Shaping a minibinder against Theileria ADP-ribosylation factor

The target is ADP-ribosylation factor from Theileria: MKKSSTIHIFLCGLKGSGKTLLLYKTLIPKWENTNSEIKPTPLYNYEELKHNGKTLGLWDFSGDLVVRNIPNFVSRQVEVKGVVFVVNILDMNESKNTEVINWMCSLESESSLSYSRFVVIFNGANDLFRGENYDNFMKKLEPIRSRLGPRIMCKNVNTIKGLDDPGWPIVLDFIISQPSNPSKKSNKSKQ

The starting minibinder is: MSEEKKLRYAFLLAVSVYAYAKENGIKLSPEIEKQYEEVRKGNADFEFLKSLLYMLAEAMANQ

Backbone model:
Amino acid sequence: MKKSSTIHIFLCGLKGSGKTLLLYKTLIPKWENTNSEIKPTPLYNYEELKHNGKTLGLWDFSGDLVVRNIPNFVSRQVEVKGVVFVVNILDMNESKNTEVINWMCSLESESSLSYSRFVVIFNGANDLFRGENYDNFMKKLEPIRSRLGPRIMCKNVNTIKGLDDPGWPIVLDFIISQPSNPSKKSNKSKQ
Amino acid sequence: MSEEKKLRYAFLLAVSVYAYAKENGIKLSPEIEKQYEEVRKGNADFEFLKSLLYMLAEAMANQ
């Protein structure tokens, strides 16, 4: 059977996480970021790009709770190799940490994503800053990391740099190297 | 290039989410039903489909 040419990747995160900025800085490296107000994603943005000879389909989903189930529906229509959560550590608290973790658990339990790799990108974290918000999030993340094992990666990525931040190509390569789910790939075009 | 794919994905999602809602007894407003009929008639562009998708997701969240 002919292999799908598009590798689908989810970008998830709360409002203000930097996920949409990461998407468009990846697409348009010289994009001027003086437009500091990126409007909230009303539902999703979908964009394609070439990376290492492969076509990536990036789904930038709204962080709005009201539409939180849309990624699950997309995962049932296309084979998703990676789920990326973008977390702005400098703009998080107990409530937001819990909300992100609950969202990750929801996607972890989605059967259509059972072969997907998961990534947590820490935007705003640097080597010298590991404040209380980071520690609290990592504690809440540990059960998910334990269940997923080698399927999950955590990486510091300054989203405003796009591909110029070396962490981002590492994340993309981690996702791209994931083997396709043979039982789901052949059936997704029928749904 | 990708604009055709964007439209196709929006259409497939709208149909899939609507079918799911009907199968699971989720109450859909008359406005949603009216807009979905336009989709069946072929009268829906990309923005119409995304707007309908938002309303469908909202209805499921409020069930």

All structures and outcomes here come from computational prediction, not measurement, and real binding may differ.

Q: What happens when the binder takes aspartate in place of both Ser16 and Tyr20, and lysine in place of Glu58?

A: The variant ranks worse, so the starting design remains the parent sequence. The three positions still meet the target's Gln77, Phe73 and Val66, respectively, and no lost contact explains the drop.

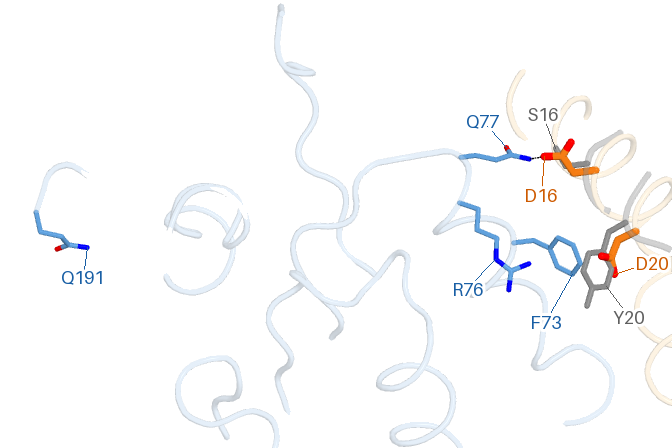
Aspartate in place of Ser16 and Tyr20, with old side chains gray, new ones orange and target residues, including Phe73 and Gln77, blue. Throughout, dashed lines are the polar contacts of just the one model drawn; the text counts only contacts that most of the models share.

Q: How does valine in place of Leu53, on the binder's third helix, fare?

A: Predicted binding is improved, and the swap is carried forward. Valine keeps leucine's contact with the target's Leu43 and adds Ile70, which now packs against the binder's Leu13 instead of Ala57. The shorter side chain may let the helices settle better around this nonpolar patch.

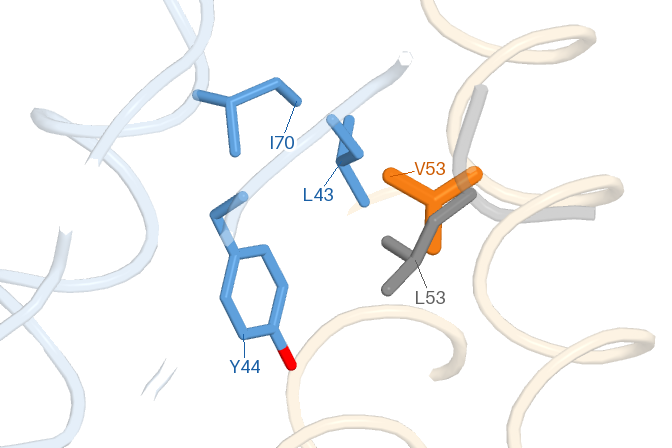
Valine in place of Leu53, with target Leu43, Tyr44 and Ile70.

Q: What about aspartate in place of both Tyr9 and Tyr20, on the first helix?

A: This is a large predicted loss, and the parent sequence stays. Tyr9 lies against the target's His8, Tyr46, Trp59 and Val78, whereas aspartate reaches only Trp59. Position 20 still meets target Phe73, but binder Leu13 loses target Tyr44. A small charged group probably suits the largely aromatic cluster poorly, though neither swap is tested alone.

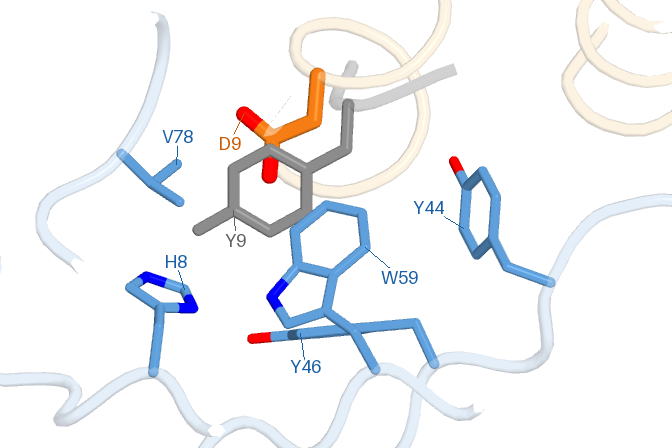
Aspartate in place of Tyr9, with target His8, Tyr46, Trp59 and Val78.

Q: What comes of arginine in place of Lys6, together with asparagine in place of Leu12?

A: The variant ranks better and becomes the parent sequence. Arginine keeps the salt bridge to target Glu47 and trades packing against Tyr46 for a hydrogen bond to its backbone. Position 12 only grazes target Gln77 either way. Arginine, with several hydrogen bond donors, is a plausible contributor, but the two effects cannot be separated.

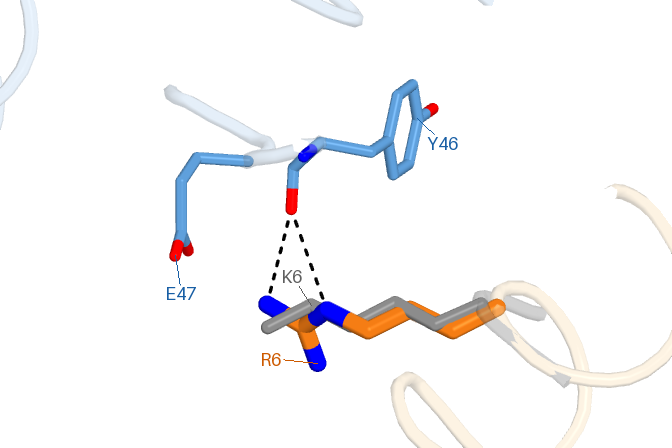
Arginine in place of Lys6, with target Tyr46 and Glu47.

Q: Suppose the binder has leucine in place of Tyr9, phenylalanine in place of Tyr54 and lysine in place of Met60?

A: The modelled interaction gets much weaker, and nothing is kept. Leu9 holds the target's Tyr46 and Trp59 but misses His8 and Val78. Phe54, lacking a hydroxyl, gives up the hydrogen bond to target Asp64, and leaves Pro42 while retaining Val67. Position 60 shifts from target Phe73 to Asn69. Any of these changes could contribute.

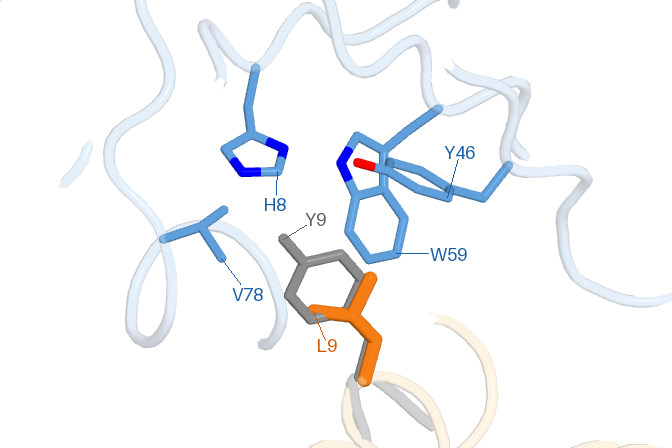
Leucine in place of Tyr9, with target His8, Tyr46, Trp59 and Val78.

Q: How do threonine in place of Val17 and glutamate in place of Val53 perform?

A: They underperform badly in silico and are dropped. Position 17 still meets the target's Phe73, and position 53 its Leu43 and Ile70, though Ile70 moves from binder Leu13 back to Ala57. The likely cost is pressing polar groups, one of them charged, against nonpolar surface.

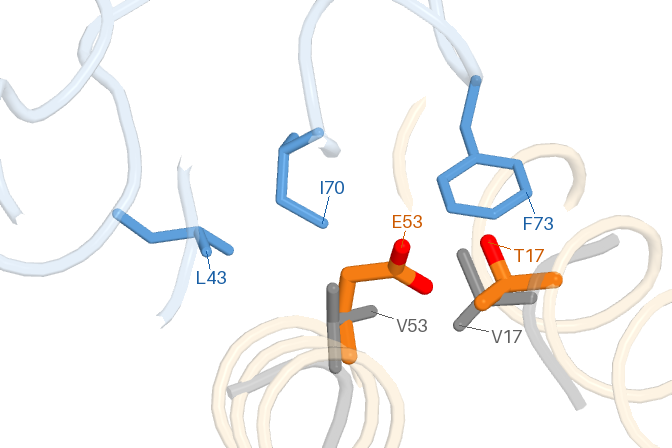
Glutamate in place of Val53 and threonine in place of Val17, with target Leu43, Ile70 and Phe73.

Q: What follows from tyrosine in place of Lys5, histidine in place of Arg6 and glycine in place of Lys50?

A: Predicted binding is sharply reduced, so the parent sequence stands. The salt bridges to the target's Glu48 and Glu47 vanish, as do hydrogen bonds to its backbone at Tyr46 and Tyr44. Glycine also surrenders Lys50's packing against target Leu43 and Tyr44. New packing, including His6 against target Tyr46, apparently cannot make up for removing three long, positive side chains.

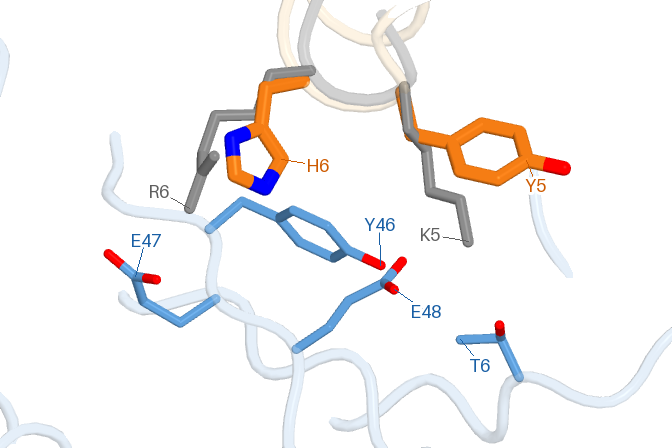
Tyrosine in place of Lys5 and histidine in place of Arg6, with target Tyr46, Glu47 and Glu48.

Q: And glutamate in place of Tyr9, with isoleucine in place of Asn12?

A: The variant ranks far worse and is set aside. It cannot be placed reliably on the target, so its contacts are unknown. Removing Tyr9's ring from the aromatic cluster is a reasonable suspect.

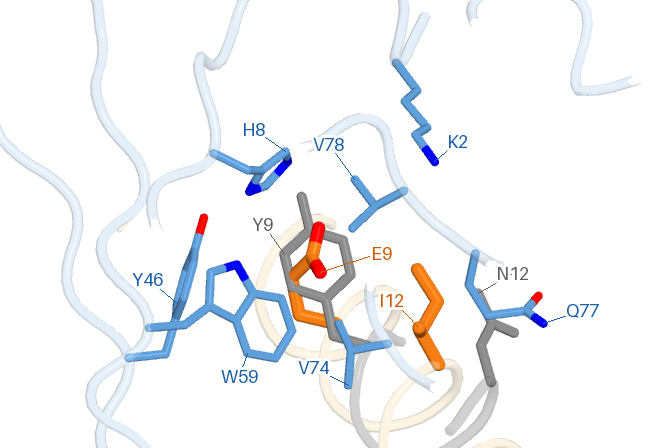
Glutamate in place of Tyr9 and isoleucine in place of Asn12, with target His8, Tyr46, Trp59 and Gln77.

Q: What is the effect of threonine in place of Arg6 and histidine in place of Val17?

A: A steep predicted loss leaves the parent sequence as it is. No trustworthy arrangement of the complex emerges. Threonine cannot reproduce the salt bridge to target Glu47, and histidine may be too bulky or polar beside Phe73, but these explanations rest on chemistry alone.

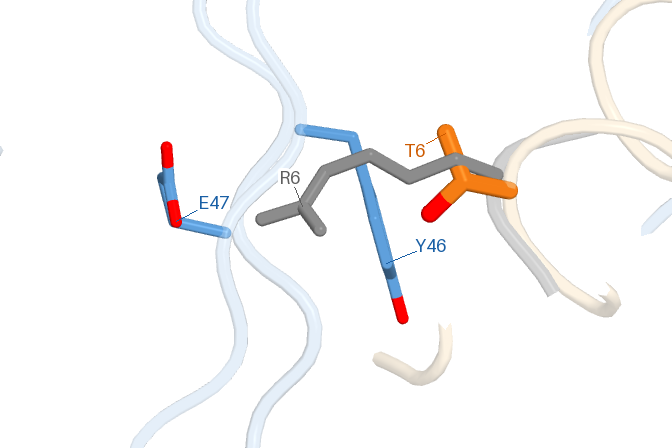
Threonine in place of Arg6, overlaid on the parent's pose, with target Tyr46 and Glu47.

Q: What does valine in place of Tyr9 do by itself?

A: Predicted binding is greatly reduced, and tyrosine stays. Valine touches the target's Trp59 but loses His8, Tyr46 and Val78, and binder Lys5 stops packing against target Glu48. This swap isolates position 9 and suggests that being nonpolar is not enough: the side chain needs the reach of a ring.

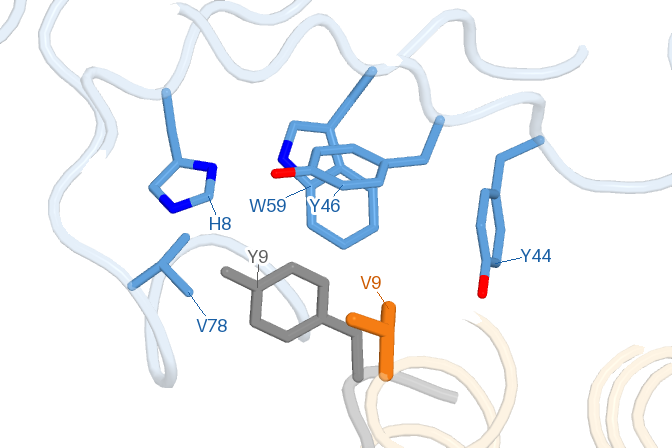
Valine in place of Tyr9, with target His8, Tyr46, Trp59 and Val78.

Q: What if aspartate in place of both Ser16 and Tyr20 comes with tyrosine in place of Ala61?

A: Predicted binding is essentially unchanged, and the swaps are not adopted. Asp16 hydrogen bonds to the target's Gln77, which serine only brushes in this parent, and Asp20 stays against Phe73. Tyr61 covers target Leu65 and Val66, where alanine scarcely reaches Val66. Gains and costs may cancel, or all may be small.

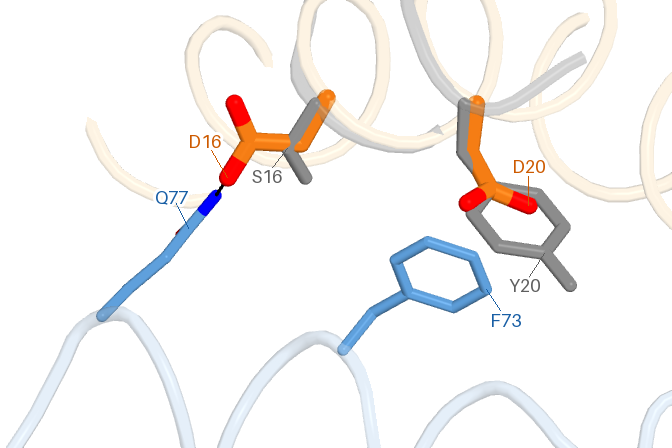
Aspartate in place of Ser16 and Tyr20, with target Phe73 and Gln77.

Q: How does the binder respond to glutamate in place of Tyr9, arginine in place of Asn12 and asparagine in place of Leu13?

A: It underperforms heavily in silico, and the variant is discarded. No dependable binding position is found. In the parent sequence, Leu13 nestles among the target's Tyr44, Ile70, Phe73 and Val74, so putting strongly polar residues at both 9 and 13 probably undermines the nonpolar center of the interface.

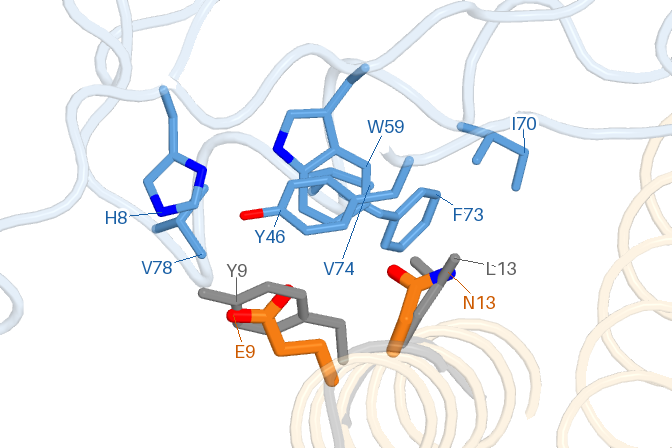
Asparagine in place of Leu13 and glutamate in place of Tyr9, overlaid on the parent's pose, with target Tyr46, Trp59, Ile70 and Phe73.

Q: Where does phenylalanine in place of Val53 rank?

A: It ranks far worse, so valine remains. The ring still meets the target's Leu43 and Ile70, but binder Leu13 loses Ile70, and binder Arg6 leaves target Tyr46 and Glu47 for Tyr44. Extra bulk seems to displace the first helix, consistent with valine also outranking leucine.

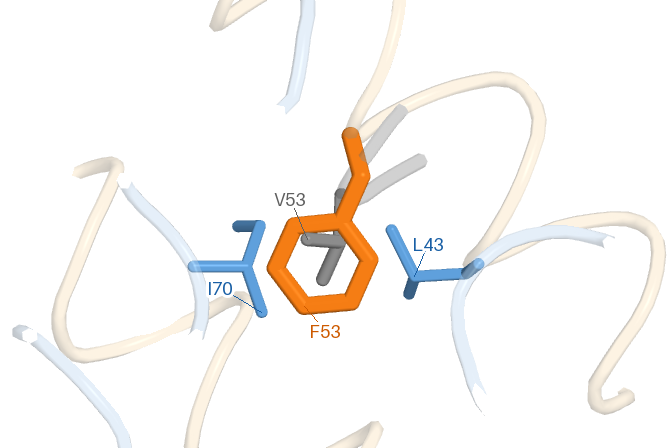
Phenylalanine in place of Val53, with target Leu43 and Ile70.

Q: What about leucine in place of Ser2, lysine in place of Met55 and tyrosine in place of Ala61?

A: The modelled interaction gets stronger, and all three swaps join the parent sequence. Leu2 rests against the target's Tyr46 and Glu48, where serine has no lasting contact. Tyr61 again covers target Leu65 and Val66, and binder Ala57 regains target Ile70. Neither residue at 55 consistently touches the target. Added packing at both ends of the interface may explain the gain, though no swap earns sole credit.

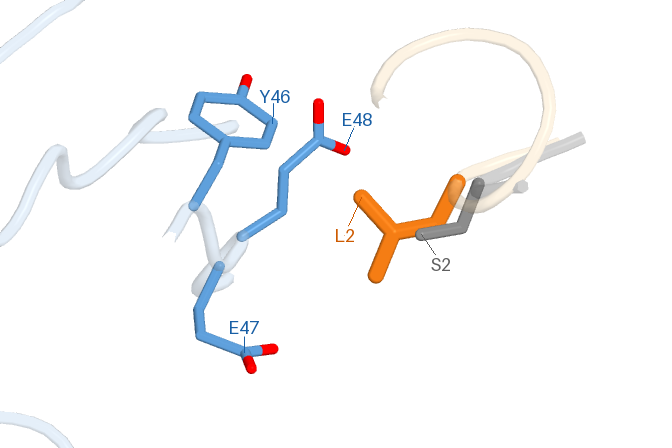
Leucine in place of Ser2, with target Tyr46, Glu47 and Glu48.

Q: What results from methionine in place of Leu13, histidine in place of Tyr54 and aspartate in place of Glu58?

A: The result is a predicted loss, and none is retained. Met13 loses the target's Phe73, His54 keeps Val67 but lacks the hydrogen bond to Asp64, and the shorter Asp58 hardly reaches Val66. Even chemically similar replacements may have unsuitable lengths or shapes.

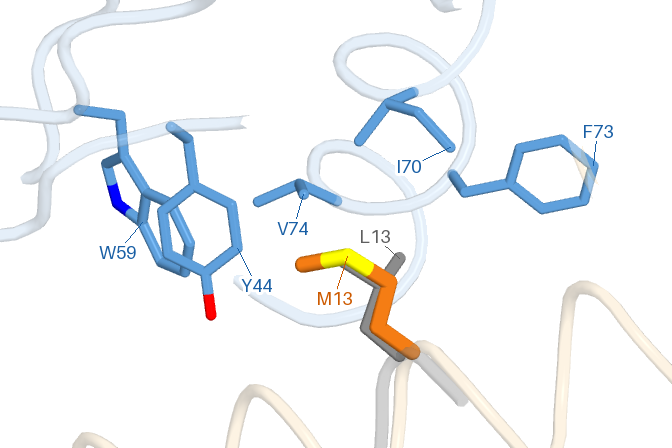
Methionine in place of Leu13, with target Tyr44, Ile70, Phe73 and Val74.

Q: How does isoleucine in place of Phe46, on the third helix, compare?

A: It ranks about the same, and the parent sequence is kept. Phenylalanine only skims target Tyr44 and isoleucine makes no lasting contact, so there is probably little to lose.

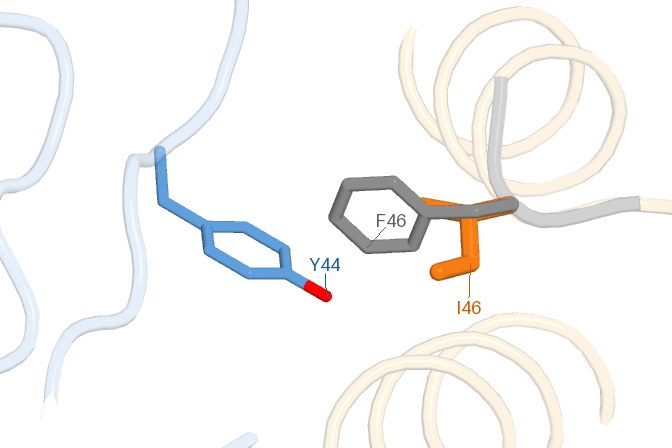
Isoleucine in place of Phe46, with target Tyr44.

Q: What happens with arginine in place of Glu58 and phenylalanine in place of Tyr61?

A: Predicted binding holds about level, and the parent sequence stays. Phe61 still covers the target's Leu65 and Val66, suggesting that the hydroxyl is dispensable, while Arg58 draws away from Val66. Binder Tyr54 loses its hydrogen bond to target Asp64, and Lys50 its packing against target Tyr44, without evident net cost.

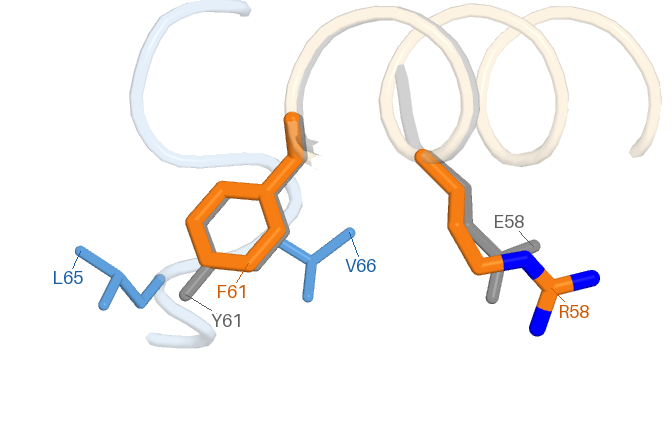
Phenylalanine in place of Tyr61 and arginine in place of Glu58, with target Leu65 and Val66.

The best design carries the new residues Leu2, Arg6, Asn12, Val53, Lys55 and Tyr61. It ranks far better than the start, and its interface is predicted with confidence.

Its sequence is: MLEEKRLRYAFNLAVSVYAYAKENGIKLSPEIEKQYEEVRKGNADFEFLKSLVYKLAEAMYNQ

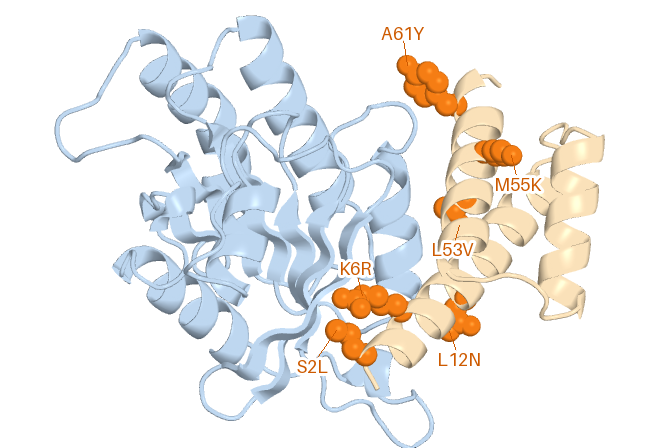
The final complex, with the target pale blue, the binder pale orange and side chains that differ from the start as orange spheres.

Against this target, the predictions favor a closely fitted nonpolar center: tyrosine at binder position 9 spanning the target's His8, Tyr46, Trp59 and Val78, and a compact valine at 53 against Leu43 and Ile70. Single swaps support both. Combined swaps suggest keeping binder Leu13 and Val17 against target Phe73.

Around that center, the favored designs have positive side chains at 5 and 6 for target Glu48 and Glu47, lysine at 50 for the backbone of Tyr44, and tyrosine at 54 beside Asp64 and Val67. Leucine at 2 and an aromatic ring at 61 extend the packing outward. The predictions argue against shrinking position 9, enlarging 53, bringing polar groups into the center or stripping away the positive residues that flank it.